A glutamate near the end of a helix marks this site on bacterial 4-oxalomesaconate tautomerase, its charge sitting beside an exposed strand and a run of nonpolar side chains. A 94-residue minibinder pairs a strand of its own with that edge and lays a helix alongside.

Target: MTFDLASDLRAVPCILMRGGTSRGPFFLASDLPADIAARDRVLLAAMGSPDPRQIDGLGGAHPLTSKAGIVAPDTSGQADLAFTFAQLQPHADTVDTTPNCGNMLAAVVPFAIESGLIRPGADTTRVRVLTRNTGMLCDITVPTPGV

Starting binder: MKVRIRDGKPYDEDGNLLSGKLLPLSTPDNYELFREIEEFLDAPENPDIIPFIKMMLFIRKVKNEDGEPFLALEIEVQEAGSKYPIPDEDLFDQ

This is the structural model for those sequences.
Amino acid sequence: MTFDLASDLRAVPCILMRGGTSRGPFFLASDLPADIAARDRVLLAAMGSPDPRQIDGLGGAHPLTSKAGIVAPDTSGQADLAFTFAQLQPHADTVDTTPNCGNMLAAVVPFAIESGLIRPGADTTRVRVLTRNTGMLCDITVPTPGV
Amino acid sequence: MKVRIRDGKPYDEDGNLLSGKLLPLSTPDNYELFREIEEFLDAPENPDIIPFIKMMLFIRKVKNEDGEPFLALEIEVQEAGSKYPIPDEDLFDQ
């Protein structure tokens, strides 16, 4: 194995978060490649797929622990944020963005605050999120006293 | 091992700071350490918070002994916290 620090390194910030009964890394869309194939290669590398054990990545060797979230400002005029859910599999090299995941969506507003996409409200933060997987709009309220 | 969060930073049982260290996950000791950091996310039924771990992922193009490229992952844990209540609204009817 040969390592080259100068030309072949990509540094990608993420926040590993629990959403409901799911958990996974969340990314700003701006920190990922814009090209979908390149984006998916980064997600696969981060998760450690394909590998049933995901030993070289963040995945937990189960579909429930092979989920990722991608968050951006919404530019369509419909919402404050856009969210893309990505389902990976331990043993496959696939990234499936067709389904939604309500569990992962629960962490979108905390992620957006921690990543600097939005500023929290004094007592509550109310955010409209467009789910890009299905085009649905969700209004989310998070209590944020002292945040 | 248990990870302890102090002043928004993760520490091991011996009091060593875990943030700022590169953890190549292919190393078994580092893989086990990461799993213990990750268990912080399994907040028990104390139900009002969403725990999180901020990280930098370093993804490198490397070559095996046959010269074939693959991607290797190292992580740097930067911060851990648990401060966000679960949102008020049911987002999907699942």

All structures and changes in binding described here are computed, and none is measured. Every substitution is in the binder, and each mutant is built on and compared with the incumbent, the best design so far.

## Mutant 1

What does Glu38Leu + Pro51Asn + Leu57Val + Glu89Asp do? Helical Glu38 touches target Leu16 and Arg23. In the pairing strand, Pro51 rests on target Arg18, and Leu57 on target Val12, Cys14, Phe27 and Leu58. Loop residue Glu89 has no lasting contact.

Prediction: The effect is positive, giving a new incumbent. Leu38 touches target Arg23, while Asn51 and Val57 keep their backbone hydrogen bonds but shed side-chain packing. These contacts do not explain the gain.

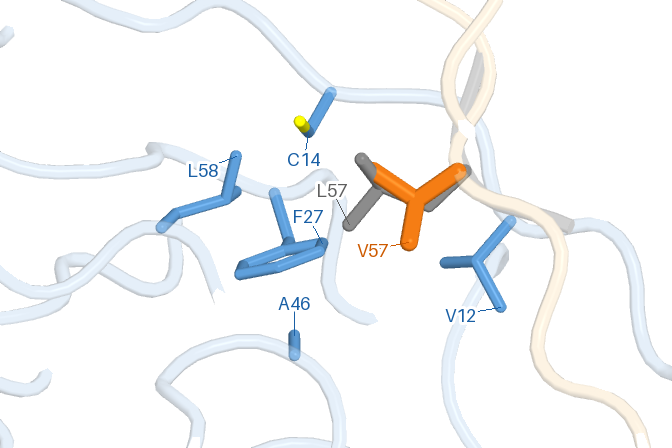
Leu57Val near target Val12, Cys14, Phe27 and Leu58, with the old side chain gray, the new one orange and the target blue. These views use one predicted model apiece and draw its polar contacts as dashes; a bond that most other predictions lack is treated as absent in the text.

## Mutant 2

How does Tyr84Phe fare? Tyr84 lies against target Pro110, Ile113, Val142, Thr144 and Val147 and hydrogen-bonds to target Glu114.

Prediction: It is expected to reduce affinity. Phenylalanine keeps most of the packing, so the missing hydroxyl and its bond to the glutamate are the likely cause.

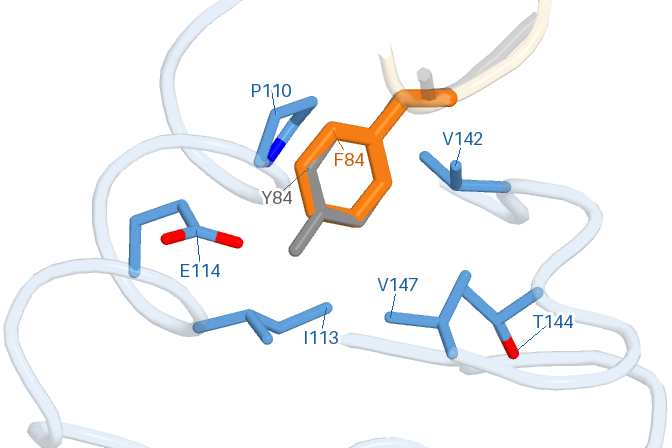
Tyr84Phe among target Pro110, Ile113 and Glu114.

## Mutant 3

What about Val57Leu alone? Val57 meets target Val12 through a backbone hydrogen bond.

Prediction: Binding is expected to stay about the same, and Val57 remains. Leucine regains its nonpolar contacts, including target Phe27 and Leu58, to no apparent benefit.

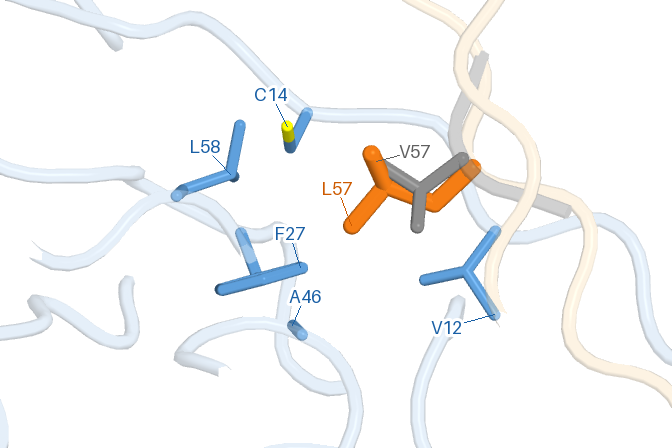
Val57Leu near target Val12, Cys14, Phe27 and Leu58.

## Mutant 4

What follows from Ile75Ser? Ile75, in another binder strand, only grazes target Leu58.

Prediction: The effect is negative. Serine makes no lasting contact, and binder Asn51 loses its backbone bond to target Arg18. A small polar residue may support the binder's sheet less well.

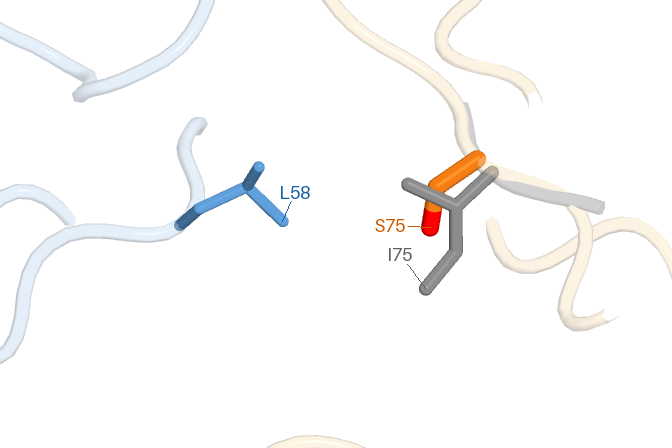
Ile75Ser near target Leu58.

## Mutant 5

Does Pro44Ala change anything? Pro44 sits in a loop against target Arg18.

Prediction: It is predicted to impair binding. Alanine loses that contact, and proline's ring may also help hold the loop in shape.

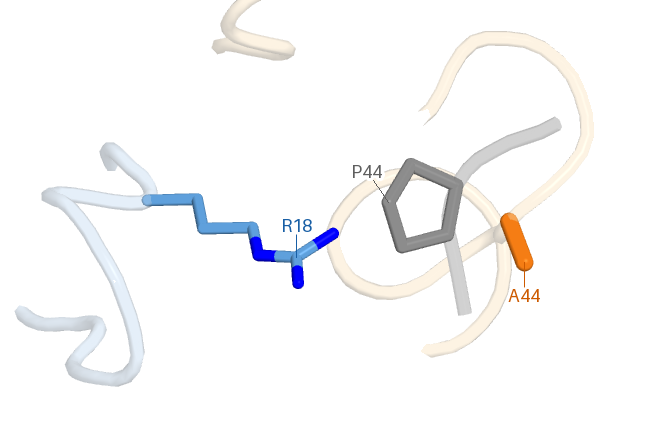
Pro44Ala beside target Arg18.

## Mutant 6

What comes of Leu41Arg + Asn51Ser + Lys54Arg + Met55Phe? Helical Leu41 touches target Leu16 and Arg23, and Asn51 bonds to target Arg18. Lys54 forms a salt bridge with target Glu114, while Met55 covers target Cys14, Leu16 and Leu58.

Prediction: The effect is strongly negative. The strand substitutions keep most contacts, but Arg41 loses leucine's packing, and binder Asp42 loses its salt bridge to target Arg23. Positive charge near the target's arginines is one suspect, though it is not isolated.

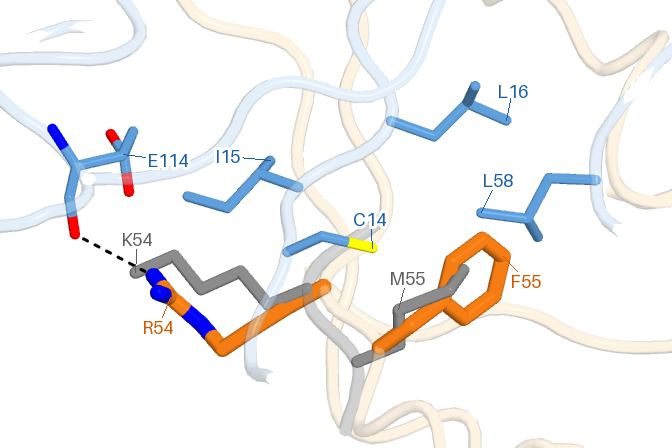
Met55Phe and Lys54Arg with target Cys14, Leu16, Leu58 and Glu114.

## Mutant 7

How does Leu25Ile + Tyr31Phe + Ala43Asp + Pro47Glu compare? Leu25 touches target Asp56 and Gly57, and Tyr31 touches target Ile55. Ala43 has no steady partner, and Pro47's backbone bonds to target Arg18.

Prediction: Affinity is expected to fall. Ile25 and Phe31 keep their contacts, but both new acids merely brush target Arg18. Binder Tyr84 also loses its bond to target Glu114, which may contribute.

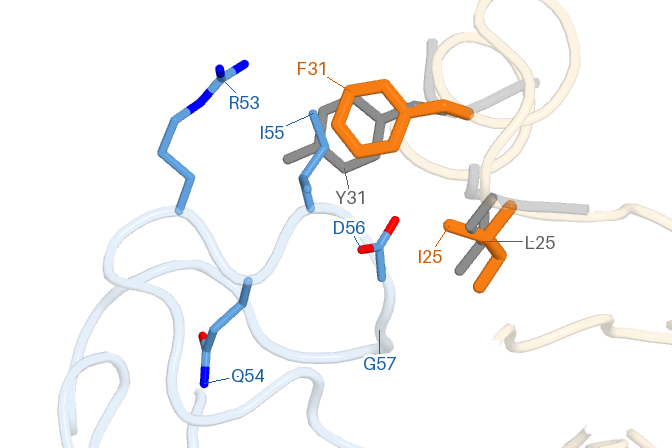
Leu25Ile and Tyr31Phe along target Ile55, Asp56 and Gly57.

## Mutant 8

And Ser19Gly + Leu25Ile + Tyr31Phe + Met55Val? Ser19 lies off the interface, Leu25 and Tyr31 meet the target loop from Ile55 to Gly57, and Met55 reaches target Cys14, Leu16 and Leu58.

Prediction: This combination is predicted to impair binding. Val55 no longer reaches target Leu58, Ile25 loses target Asp56, and Phe31 has no steady partner. Thinner coverage of that loop is a plausible shared cause.

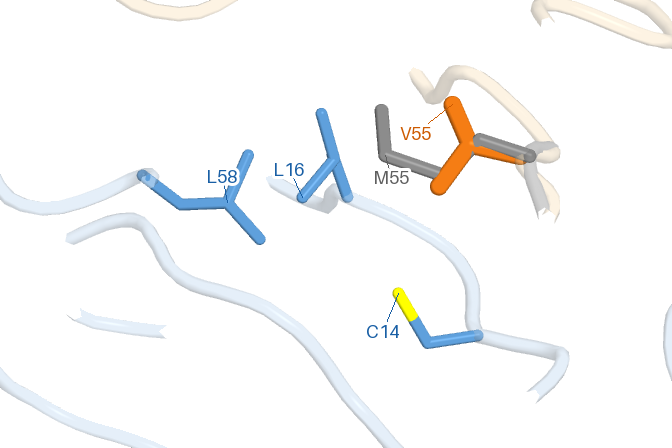
Met55Val near target Cys14, Leu16 and Leu58.

## Mutant 9

What happens with Ile49Ala + Asn51Val + Ile53Thr + Lys83Arg? Ile49 has no lasting contact, Asn51 and Ile53 pair with the backbone of target Arg18 and Leu16, and Lys83 forms a salt bridge with target Glu114.

Prediction: The effect is negative, although those bonds all survive. Binder Leu25 and Leu73 slip off target Asp56, but the cause is unclear.

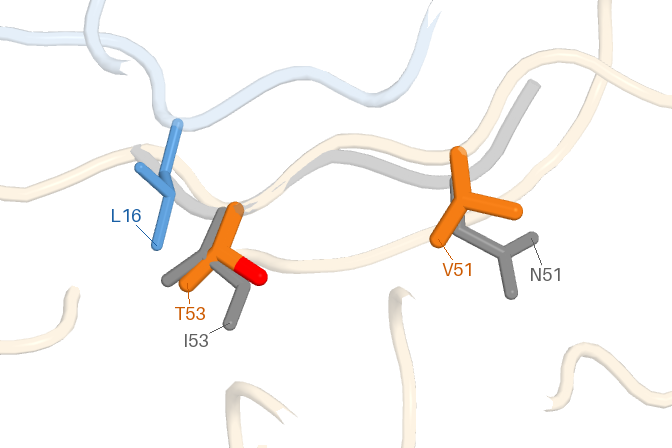
Asn51Val and Ile53Thr near target Leu16.

## Mutant 10

What does Leu71Ile do? Leu71, a strand residue, rests on target Ala45.

Prediction: It is expected to enhance affinity, and this mutant becomes the incumbent. Ile71 touches target Phe3 as well as Ala45, and binder Lys61 gains a bond to the backbone of target Leu5. Isoleucine suits strands, and its shape may help secure the target's N-terminal loop.

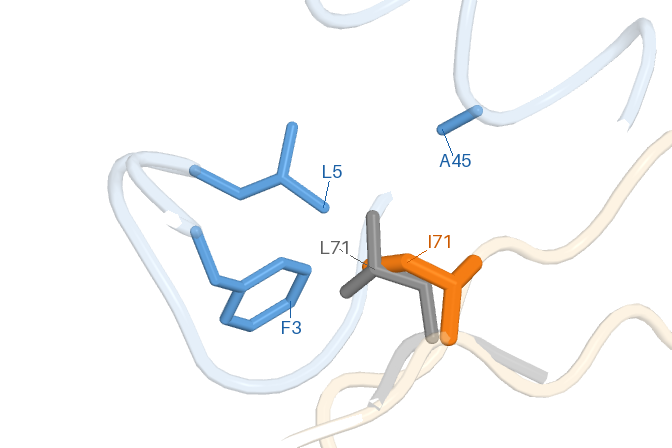
Leu71Ile with target Phe3, Leu5 and Ala45.

## Mutant 11

How does Val57Leu behave alongside Ile71? Val57 still offers its backbone bond to target Val12.

Prediction: Here the effect is negative. Leucine reaches target Cys14, Phe27, Ala46 and Leu58, but binder Pro44 leaves target Arg18. Given the earlier neutral result, the cost of extra bulk seems to depend on the surroundings.

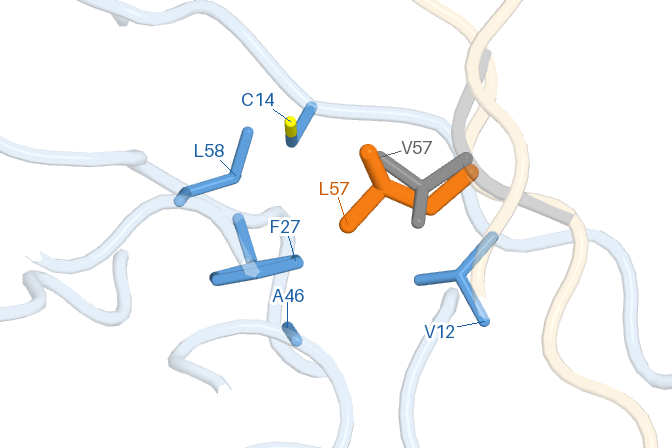
Val57Leu near target Cys14, Phe27, Ala46 and Leu58.

## Mutant 12

What is the effect of Lys54Leu? Lys54 lies on target Ile15 and engages target Glu114 through both a salt bridge and a bond to its backbone.

Prediction: Affinity is expected to drop. Leucine keeps the Ile15 contact but makes neither polar interaction, which probably accounts for the loss.

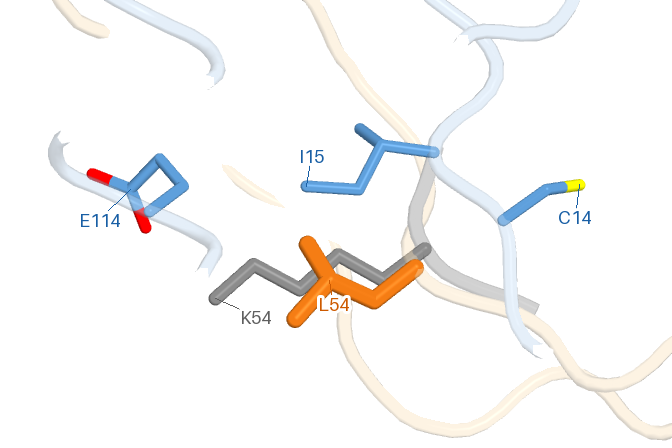
Lys54Leu beside target Ile15 and Glu114.

## Mutant 13

What about Leu38Glu + Asn51Pro + Val57Leu + Asp89Glu, restoring the starting residues while keeping Ile71? Leu38 grazes target Leu16 and Arg23, Asn51 and Val57 pair with the target strand, and Asp89 has no steady partner.

Prediction: The effect is strongly negative, even though Glu38 forms a salt bridge with target Arg23 and Pro51 and Leu57 add packing. Val57Leu alone costs less, suggesting that the other reversions matter too.

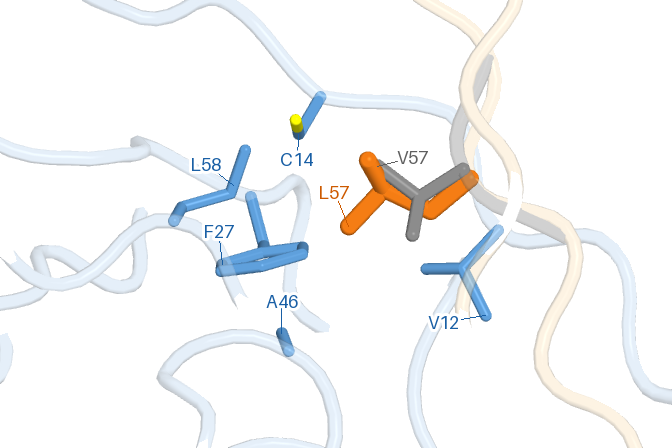
Val57Leu with target Val12, Cys14, Phe27 and Leu58.

## Mutant 14

How does Lys54Met compare? Lys54 spans target Ile15 and Glu114.

Prediction: It is predicted to impair binding. Methionine is long and flexible like lysine, yet holds only Ile15. As with leucine, the missing charged tip is the likely reason.

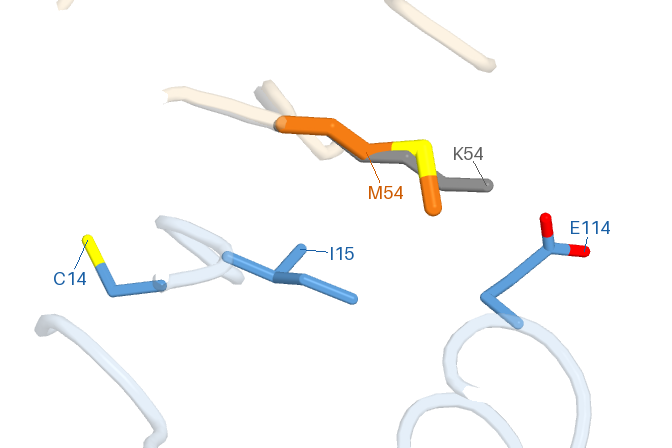
Lys54Met beside target Ile15 and Glu114.

## Mutant 15

What does Leu38Ile bring? Leu38 makes only glancing contact with target Leu16 and Arg23.

Prediction: The effect is negative. Isoleucine packs more closely on both, but binder Leu25 and Tyr31 lose target Asp56. Branching next to the backbone may sit less comfortably in this helix.

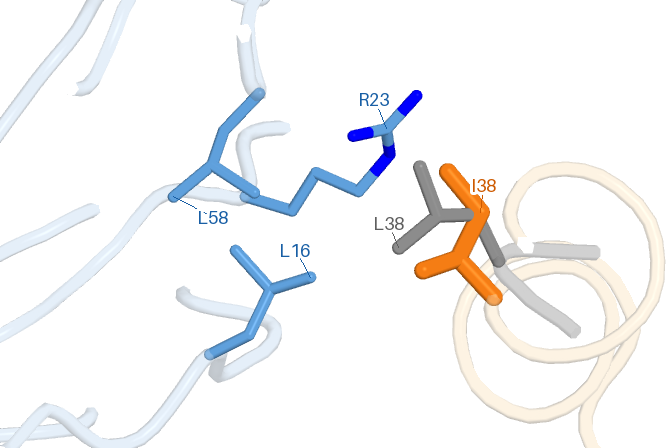
Leu38Ile near target Leu16, Arg23 and Leu58.

## Mutant 16

What results from Asn51Trp + Phe58Val + Ile59Tyr + Ile75Val? Asn51 bonds to target Arg18, Phe58 covers target Leu9 and Ala11, Ile59 touches target Leu5 and Ala45, and Ile75 grazes target Leu58.

Prediction: Affinity is expected to fall sharply. Tyr59 adds contacts with target Val12, Val42 and Ala46, while binder Lys61 loses target Leu5. The ring may crowd this corner, but any of the substitutions could contribute.

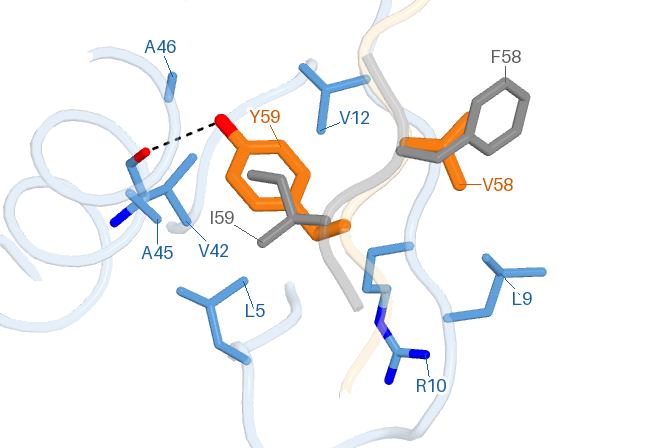
Ile59Tyr and Phe58Val near target Leu5, Leu9, Val42 and Ala45.

## What this target wants

The best design is mutant 10, carrying Glu38Leu + Pro51Asn + Leu57Val + Leu71Ile + Glu89Asp. It is predicted to bind far better than the start, with a confidently modelled interface.

Final binder: MKVRIRDGKPYDEDGNLLSGKLLPLSTPDNYELFREILEFLDAPENPDIINFIKMMVFIRKVKNEDGEPFIALEIEVQEAGSKYPIPDDDLFDQ

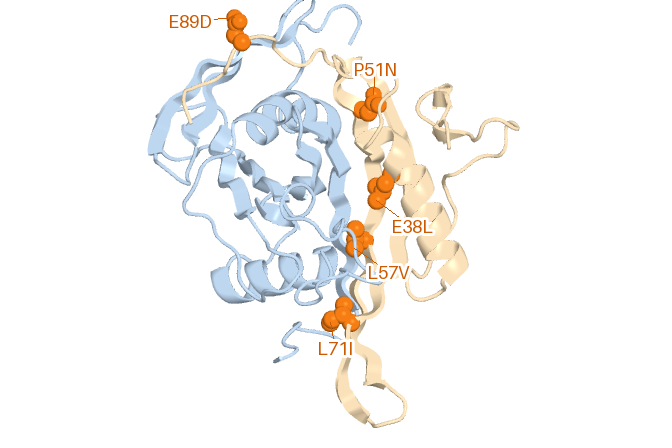
The final complex, with the target pale blue, the binder pale orange and side chains that differ from the start as orange spheres.

The predictions favor a binder whose strand, from Asn51 to Lys61, pairs with the target from Arg18 to Asp8. At target Glu114 they favor polar partners: a positive charge at binder position 54 and the hydroxyl of Tyr84. Binder Ile71 suits target Phe3 and Ala45, Pro44 suits target Arg18, and Ile75 is preferred to serine. Binder Leu41 and Met55 supply nonpolar cover for target Leu16, though neither is varied alone.

The predictions argue against removing the polar groups facing Glu114, and against adding bulk simply to gain contacts. In the final design, binder Val57 and Leu38 are favored over replacements that touch more of the target.